# A helical minibinder against an Acinetobacter cystatin domain

The surface this binder covers runs from a helix of the target, across the loop that follows it, and onto neighbouring strands and a proline-bearing loop. The target is a cystatin domain-containing protein from Acinetobacter, and the binder is a 90-residue miniprotein.

Target sequence: MNHAVGAWSAKKTPLLGSPVWKTFDEIFSKLLGCEYTLTAYYEQVVAGTHYCFEVEVKPIYPNAVNTTKWALVFKPLEGAAVLEGFYDTLPIK

Starting binder: MTKKNLYLFFKAQQNIIPEAAEKAYKAFERGDKSEFELYSLHFDHMVDIFEKEYKKFAKENPDDPDVKELAKMLKKAKKLKKNKEKLKKQ

All the structures and binding outcomes here are computed, with no experimental measurement behind them.

At the start, the binder's helix 2 lies along the target from V82 and L83, past K30, L31 and L32, to Y36, K69 and F86. The binder's helix 1 reaches the target's P59, Y61 and P62. Each mutant is made from, and compared with, the best design so far, which we call the baseline.

## The N-terminus and the middle of helix 2

The T2S mutant's predicted affinity stays about level with the baseline. Position 2 sits in a loop at the start of the binder, where neither threonine nor serine makes steady contact with the target, so losing a methyl group probably matters little. The binder's L38 slips off the target's K30, at no apparent cost. We keep threonine.

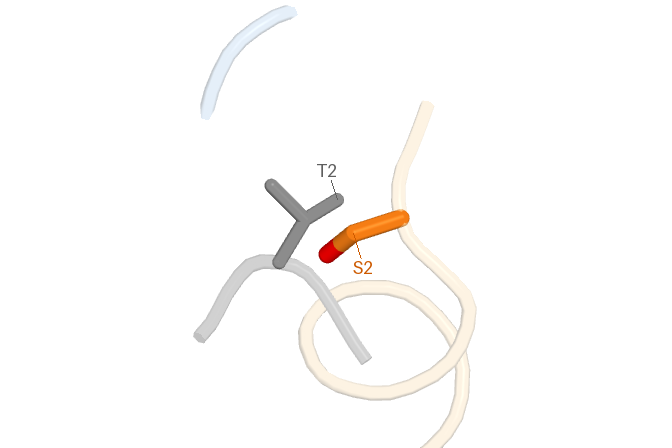
The T2S swap, with the old side chain gray and the new one orange; target residues, blue in these close-ups, are too distant to be drawn here. The close-ups each come from a single predicted structure, whose polar contacts are dashed; some don't hold up in repeat predictions, and the text doesn't count them.

In the H45L mutant, predicted recognition of the target improves on the baseline. The histidine, in helix 2, hydrogen-bonds to the target's Y36 and rests against Y36, K69 and F86. Leucine gives up the bond but keeps the same neighbours, and the binder's L41 now reaches F86 too. Aromatic rings and the aliphatic stem of a lysine make a fairly greasy patch, which plausibly suits leucine better than a polar ring. The gain comes even though the binder's K52 ends up near the like-charged K69. H45L is carried forward.

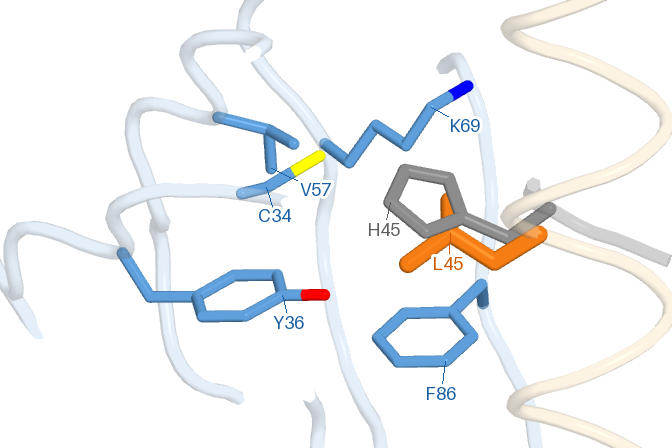
H45L among the target's C34, Y36, V57, K69 and F86.

For H42F, the computed effect on binding is strongly negative against the baseline. One turn back along helix 2, H42 lies against the target's L31 and L32 and hydrogen-bonds to the L32 backbone. The mutant has no reliable bound structure, so we cannot inspect its contacts. Phenylalanine is larger and cannot make that bond, and either could explain the loss.

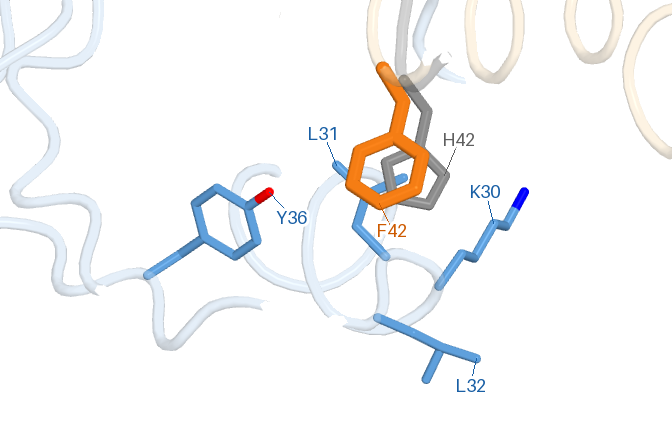
H42F beside the target's K30, L31, L32 and Y36.

The H42N mutant seems, in the model, to bind more strongly than the baseline. Asparagine keeps the bond to the target's L32 backbone and the contact with L31, but no longer leans on L32. Helix 1 of the binder now meets this loop, with I16 against G33 and both E19 and K23 against L32. Meanwhile the binder's M46 leaves the target's G33 and C34, and its E53 leaves Y61. My reading is that a smaller polar side chain satisfies the backbone while letting the helices settle around L32. H42N joins the baseline.

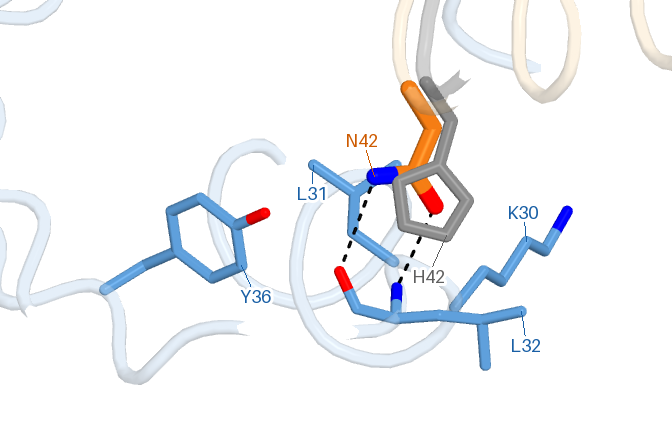
H42N with the target's K30, L31, L32 and Y36.

## Around the target's L32 and the adjoining strands

Swapping in E19L, L38F and I49E together is predicted to leave a much weaker binder than the baseline. In helix 1, leucine at 19 touches the target's L32 as glutamate does. In helix 2, phenylalanine at 38 keeps leucine's contacts with the target's I27, K30, L31 and L83. Glutamate at 49 trades a glancing contact with the target's C34, V57 and P59 for a salt bridge to K69, and the binder's L41 loses F86. These contacts hardly explain so large a drop. Bulk at 38 or a charge near nonpolar residues at 49 might be responsible, but we cannot separate the swaps.

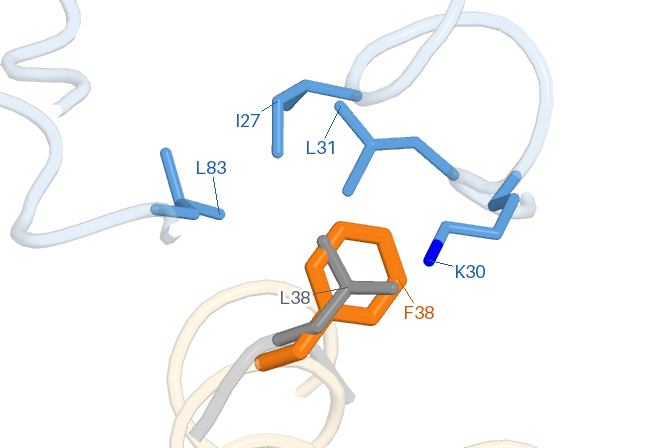
The L38F swap against the target's I27, K30, L31 and L83.

With E19K, K23E and Y39T, predicted affinity sinks far below the baseline. The binder's E19 and K23 both lie against the target's L32, while Y39, on helix 2, covers the target's K30 and hydrogen-bonds to its backbone. No trustworthy complex emerges for the mutant. Threonine is probably too short to do the tyrosine's job, though the charge reversals on helix 1 could also contribute.

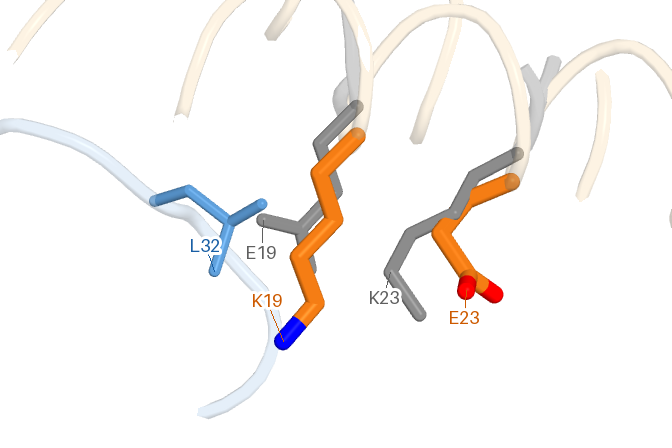
E19K and K23E next to the target's L32.

In the Y39W mutant, modelled recognition is poorer than in the baseline. Tryptophan still covers the target's K30 and also touches L32, and the binder's M46 regains the target's G33. What disappears is the hydrogen bond to the K30 backbone. This suggests that the tyrosine hydroxyl is worth more here than extra ring surface, and Y39 stays.

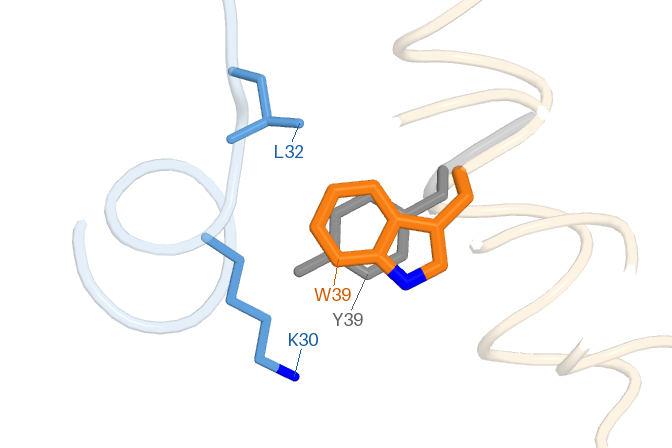
Y39W beside the target's K30 and L32.

The computed outcome for N42I with M46V is heavily negative relative to the baseline. N42 bonds to the target's L32 backbone and touches L31, and M46, a turn further along, rests on L32. The mutant cannot be placed on the target with confidence. Isoleucine, like phenylalanine, lacks a polar group for that backbone, which fits the pattern at 42. However, valine also shortens the reach of position 46, and both new residues are β-branched and less comfortable in a helix, so the blame remains shared.

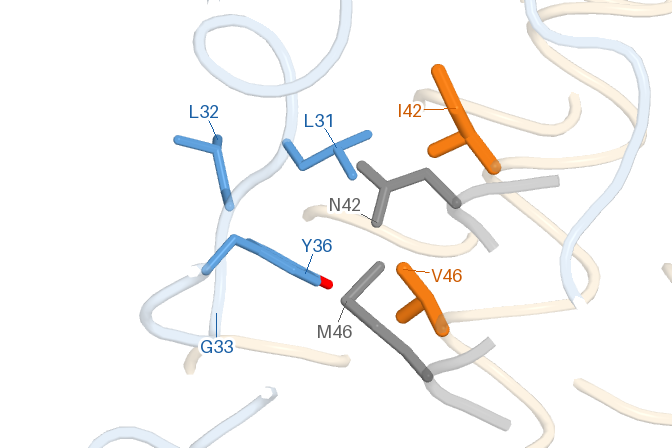
N42I and M46V near the target's L31, L32, G33 and Y36.

The L45W mutant appears in the calculation to bind far less strongly than the baseline. Leucine sits against the target's Y36, K69 and F86, whereas tryptophan yields no dependable bound arrangement. Since histidine is accommodated and leucine is favored, the likeliest inference is that this site likes a nonpolar side chain but has no room for an indole.

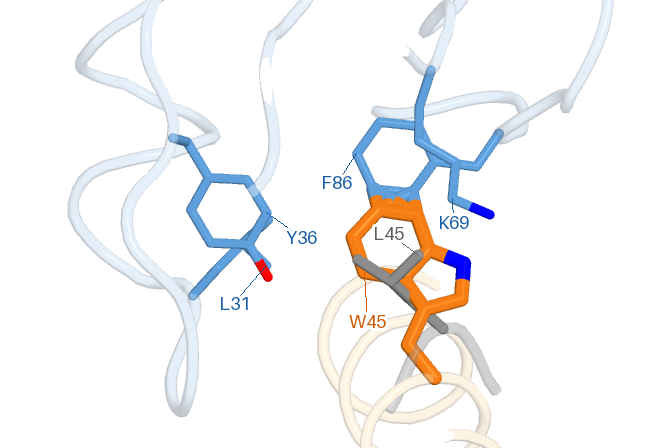
L45W among the target's L31, Y36, K69 and F86.

## The L83 strand and the Y61 loop

Swapping in K23R and E37Q is expected to give a stronger binder than the baseline. Arginine at 23 lies on the target's L32 much as lysine does. On helix 2, E37 only grazes the target's L83, while glutamine hydrogen-bonds to its backbone. An amide can donate a hydrogen bond where a charged carboxylate cannot, which makes E37Q an attractive explanation, but neither swap is tested alone. Both are carried forward.

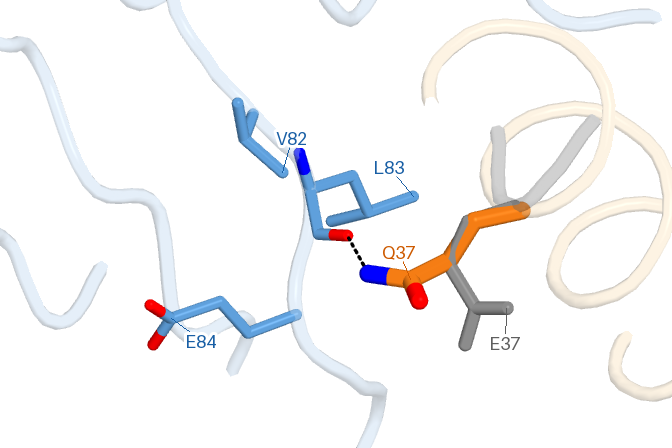
The E37Q swap alongside the target's V82, L83 and E84.

With F9K and L38F, predicted affinity falls well below the baseline, by a wide margin. In helix 1, F9 stacks against the target's P59 and Y61; lysine keeps Y61 but trades P59 for P62. Phenylalanine at 38 retains the target's K30, L31 and L83 and loses I27. The binder's Y39 shifts from the target's K30 to L32, giving up its backbone bond, and the binder's L41 leaves F86. New contacts from the binder's Q13 and E53 to the target's Y61 evidently do not compensate. Either the lost ring at 9 or the added ring at 38 could be costly.

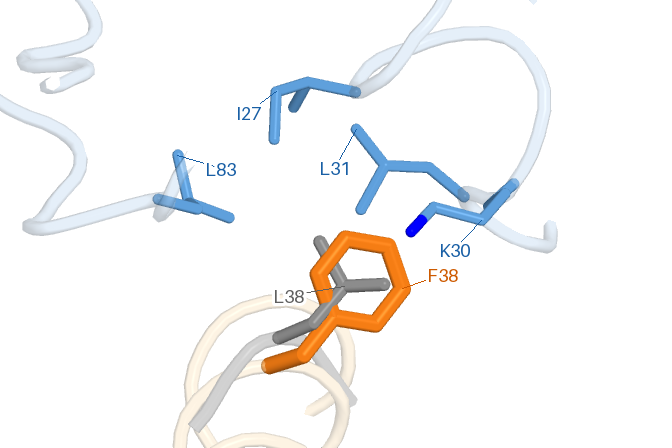
The L38F swap with the target's I27, K30, L31 and L83.

In the L38W and D48E double mutant, predicted recognition is much poorer than in the baseline. Tryptophan touches the target's I27, K30 and L31 but loses L83. Further along helix 2, glutamate at 48 behaves like aspartate, pairing with the target's K69 while sitting near the like-charged D88. The binder's K52 loses its salt bridge to D88, although its I49 gains the target's P59 and its E53 bonds to Y61. I suspect the bulky tryptophan, since the contacts at 48 are unchanged, but the pair does not prove it.

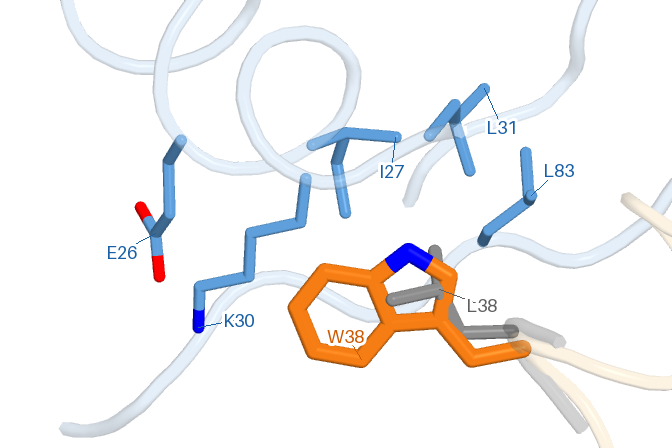
The L38W swap near the target's E26, I27, K30, L31 and L83.

For N5A, the computed outcome is essentially flat against the baseline. Asparagine, early in helix 1, rests on the target's Y61, and alanine only brushes Y61 and P62. This peripheral contact apparently contributes little. We keep N5.

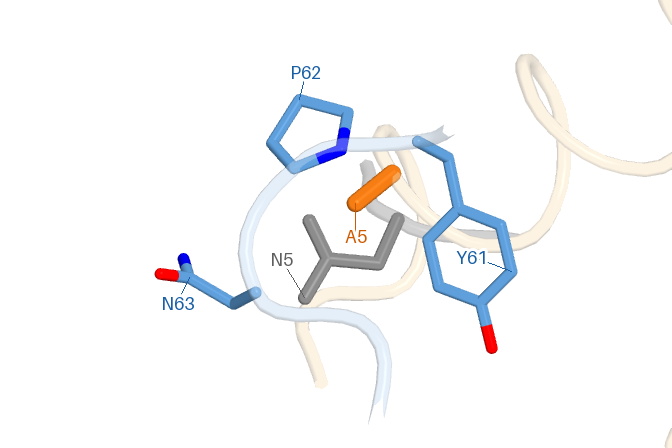
N5A by the target's Y61, P62 and N63.

The triple mutant A20I, L38T and L41V seems, by prediction, to bind more strongly than the baseline. In helix 1, isoleucine at 20 makes full contact with the target's L32, which alanine scarcely reaches. Threonine at 38 gives up the target's I27, K30 and L31, keeps L83 and hydrogen-bonds to its backbone. Valine at 41 retains the target's L83, G85 and F86, losing E84.

The binder's Q37 moves its bond from the target's L83 backbone to that of E84, and joins the binder's S34 against the target's V82. The binder's M46 leaves the target's L32, and the salt bridge from its D48 to the target's K69 is lost. Smaller side chains may let helix 2 sit closer to the strand while isoleucine fills in around L32, though no single swap can take the credit. All three enter the baseline.

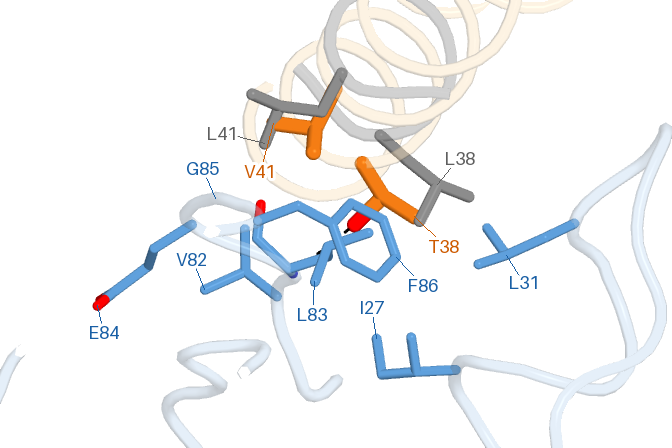
L38T and L41V with the target's I27, L31 and the V82 to F86 strand.

## Along the V82 strand and the L32 loop

Swapping in S34A should leave a binder predicted to be about as good as the baseline. Serine and alanine both touch the target's V82 from the early part of helix 2, so the hydroxyl seems dispensable. The binder's N5 picks up a bond to the target's P62 backbone, without evident benefit. Serine stays.

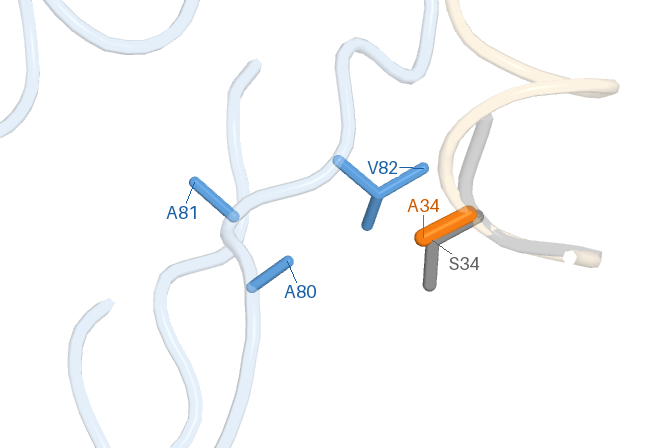
S34A beside the target's A80, A81 and V82.

The I16V mutant's computed affinity remains roughly level with the baseline. Isoleucine, in helix 1, touches the target's L32 and G33, and the shorter valine keeps only L32. The reach to G33 seems to add little, and the baseline retains I16.

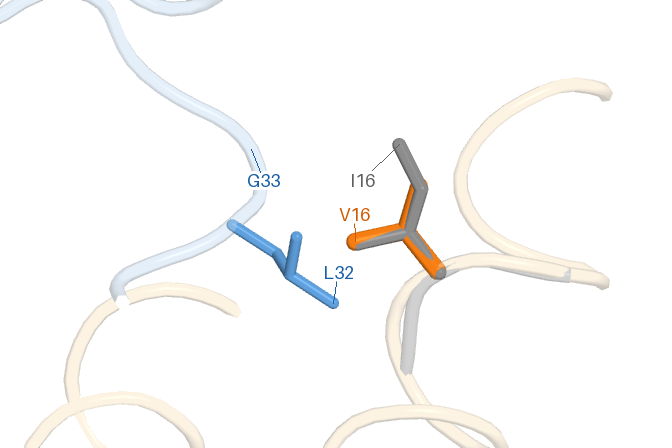
I16V next to the target's L32 and G33.

In the T38F mutant, predicted recognition is poorer than in the baseline. Phenylalanine spreads across the target's I27, K30, L31 and L83 but cannot make threonine's bond to the L83 backbone. The binder's Q37 bonds to that backbone again, and its D48 regains the target's K69 while approaching the like-charged D88. The binder's I16 and E19, however, lose the target's L32, and its S34 loses V82. The ring may wedge the binder away from these neighbours. This isolated swap agrees with the earlier mutants carrying an aromatic at 38, and threonine stays.

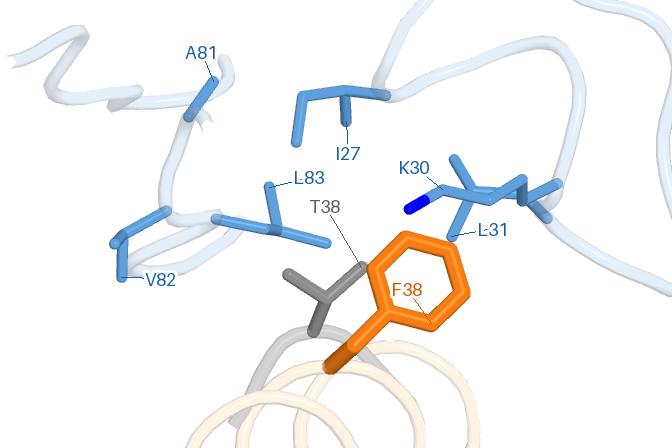
T38F among the target's I27, K30, L31, A81, V82 and L83.

## What this surface asks of a binder

The best design overall carries A20I, K23R, E37Q, L38T, L41V, H42N and H45L. It is predicted to bind far better than the starting design, with a confidently modelled interface.

Final binder: MTKKNLYLFFKAQQNIIPEIAERAYKAFERGDKSEFQTYSVNFDLMVDIFEKEYKKFAKENPDDPDVKELAKMLKKAKKLKKNKEKLKKQ

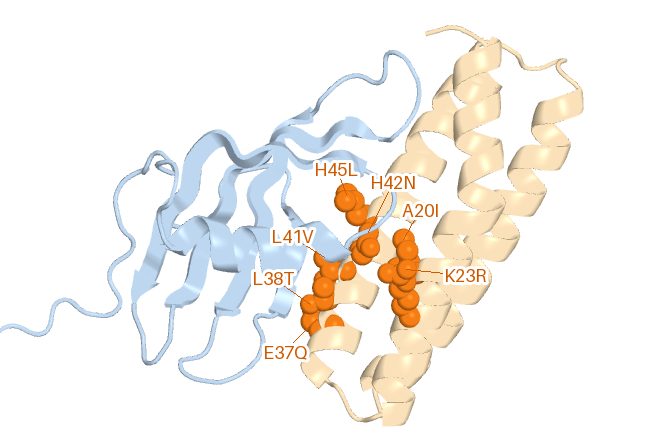
The final complex, with the target pale blue, the binder pale orange and the side chains that differ from the start as orange spheres.

The predictions favor a helix 2 that hydrogen-bonds to the target's exposed backbone. The clearest cases are a small polar asparagine at binder position 42, bonding to the target's L32, and tyrosine at 39, bonding to the target's K30. Glutamine at 37 and threonine at 38 do the same for the target's E84 and L83, though both arrive alongside other swaps.

They also favor nonpolar side chains of modest size, above all leucine at 45 against the target's Y36, K69 and F86. With less direct evidence, valine at 41 suits the target's L83 to F86 strand, and isoleucine at 20 helps enclose the target's L32 together with the binder's I16, E19 and R23. The binder's F9, on the target's P59 and Y61, is prudent to keep, although it is never changed alone. Binder positions 2, 5, 16 and 34 tolerate the small changes tried.

The predictions argue against aromatic bulk at 38, tryptophan at 39 or 45, and nonpolar replacements at 42. On this surface, a larger side chain that touches more of the target is a poor trade if it costs a backbone hydrogen bond.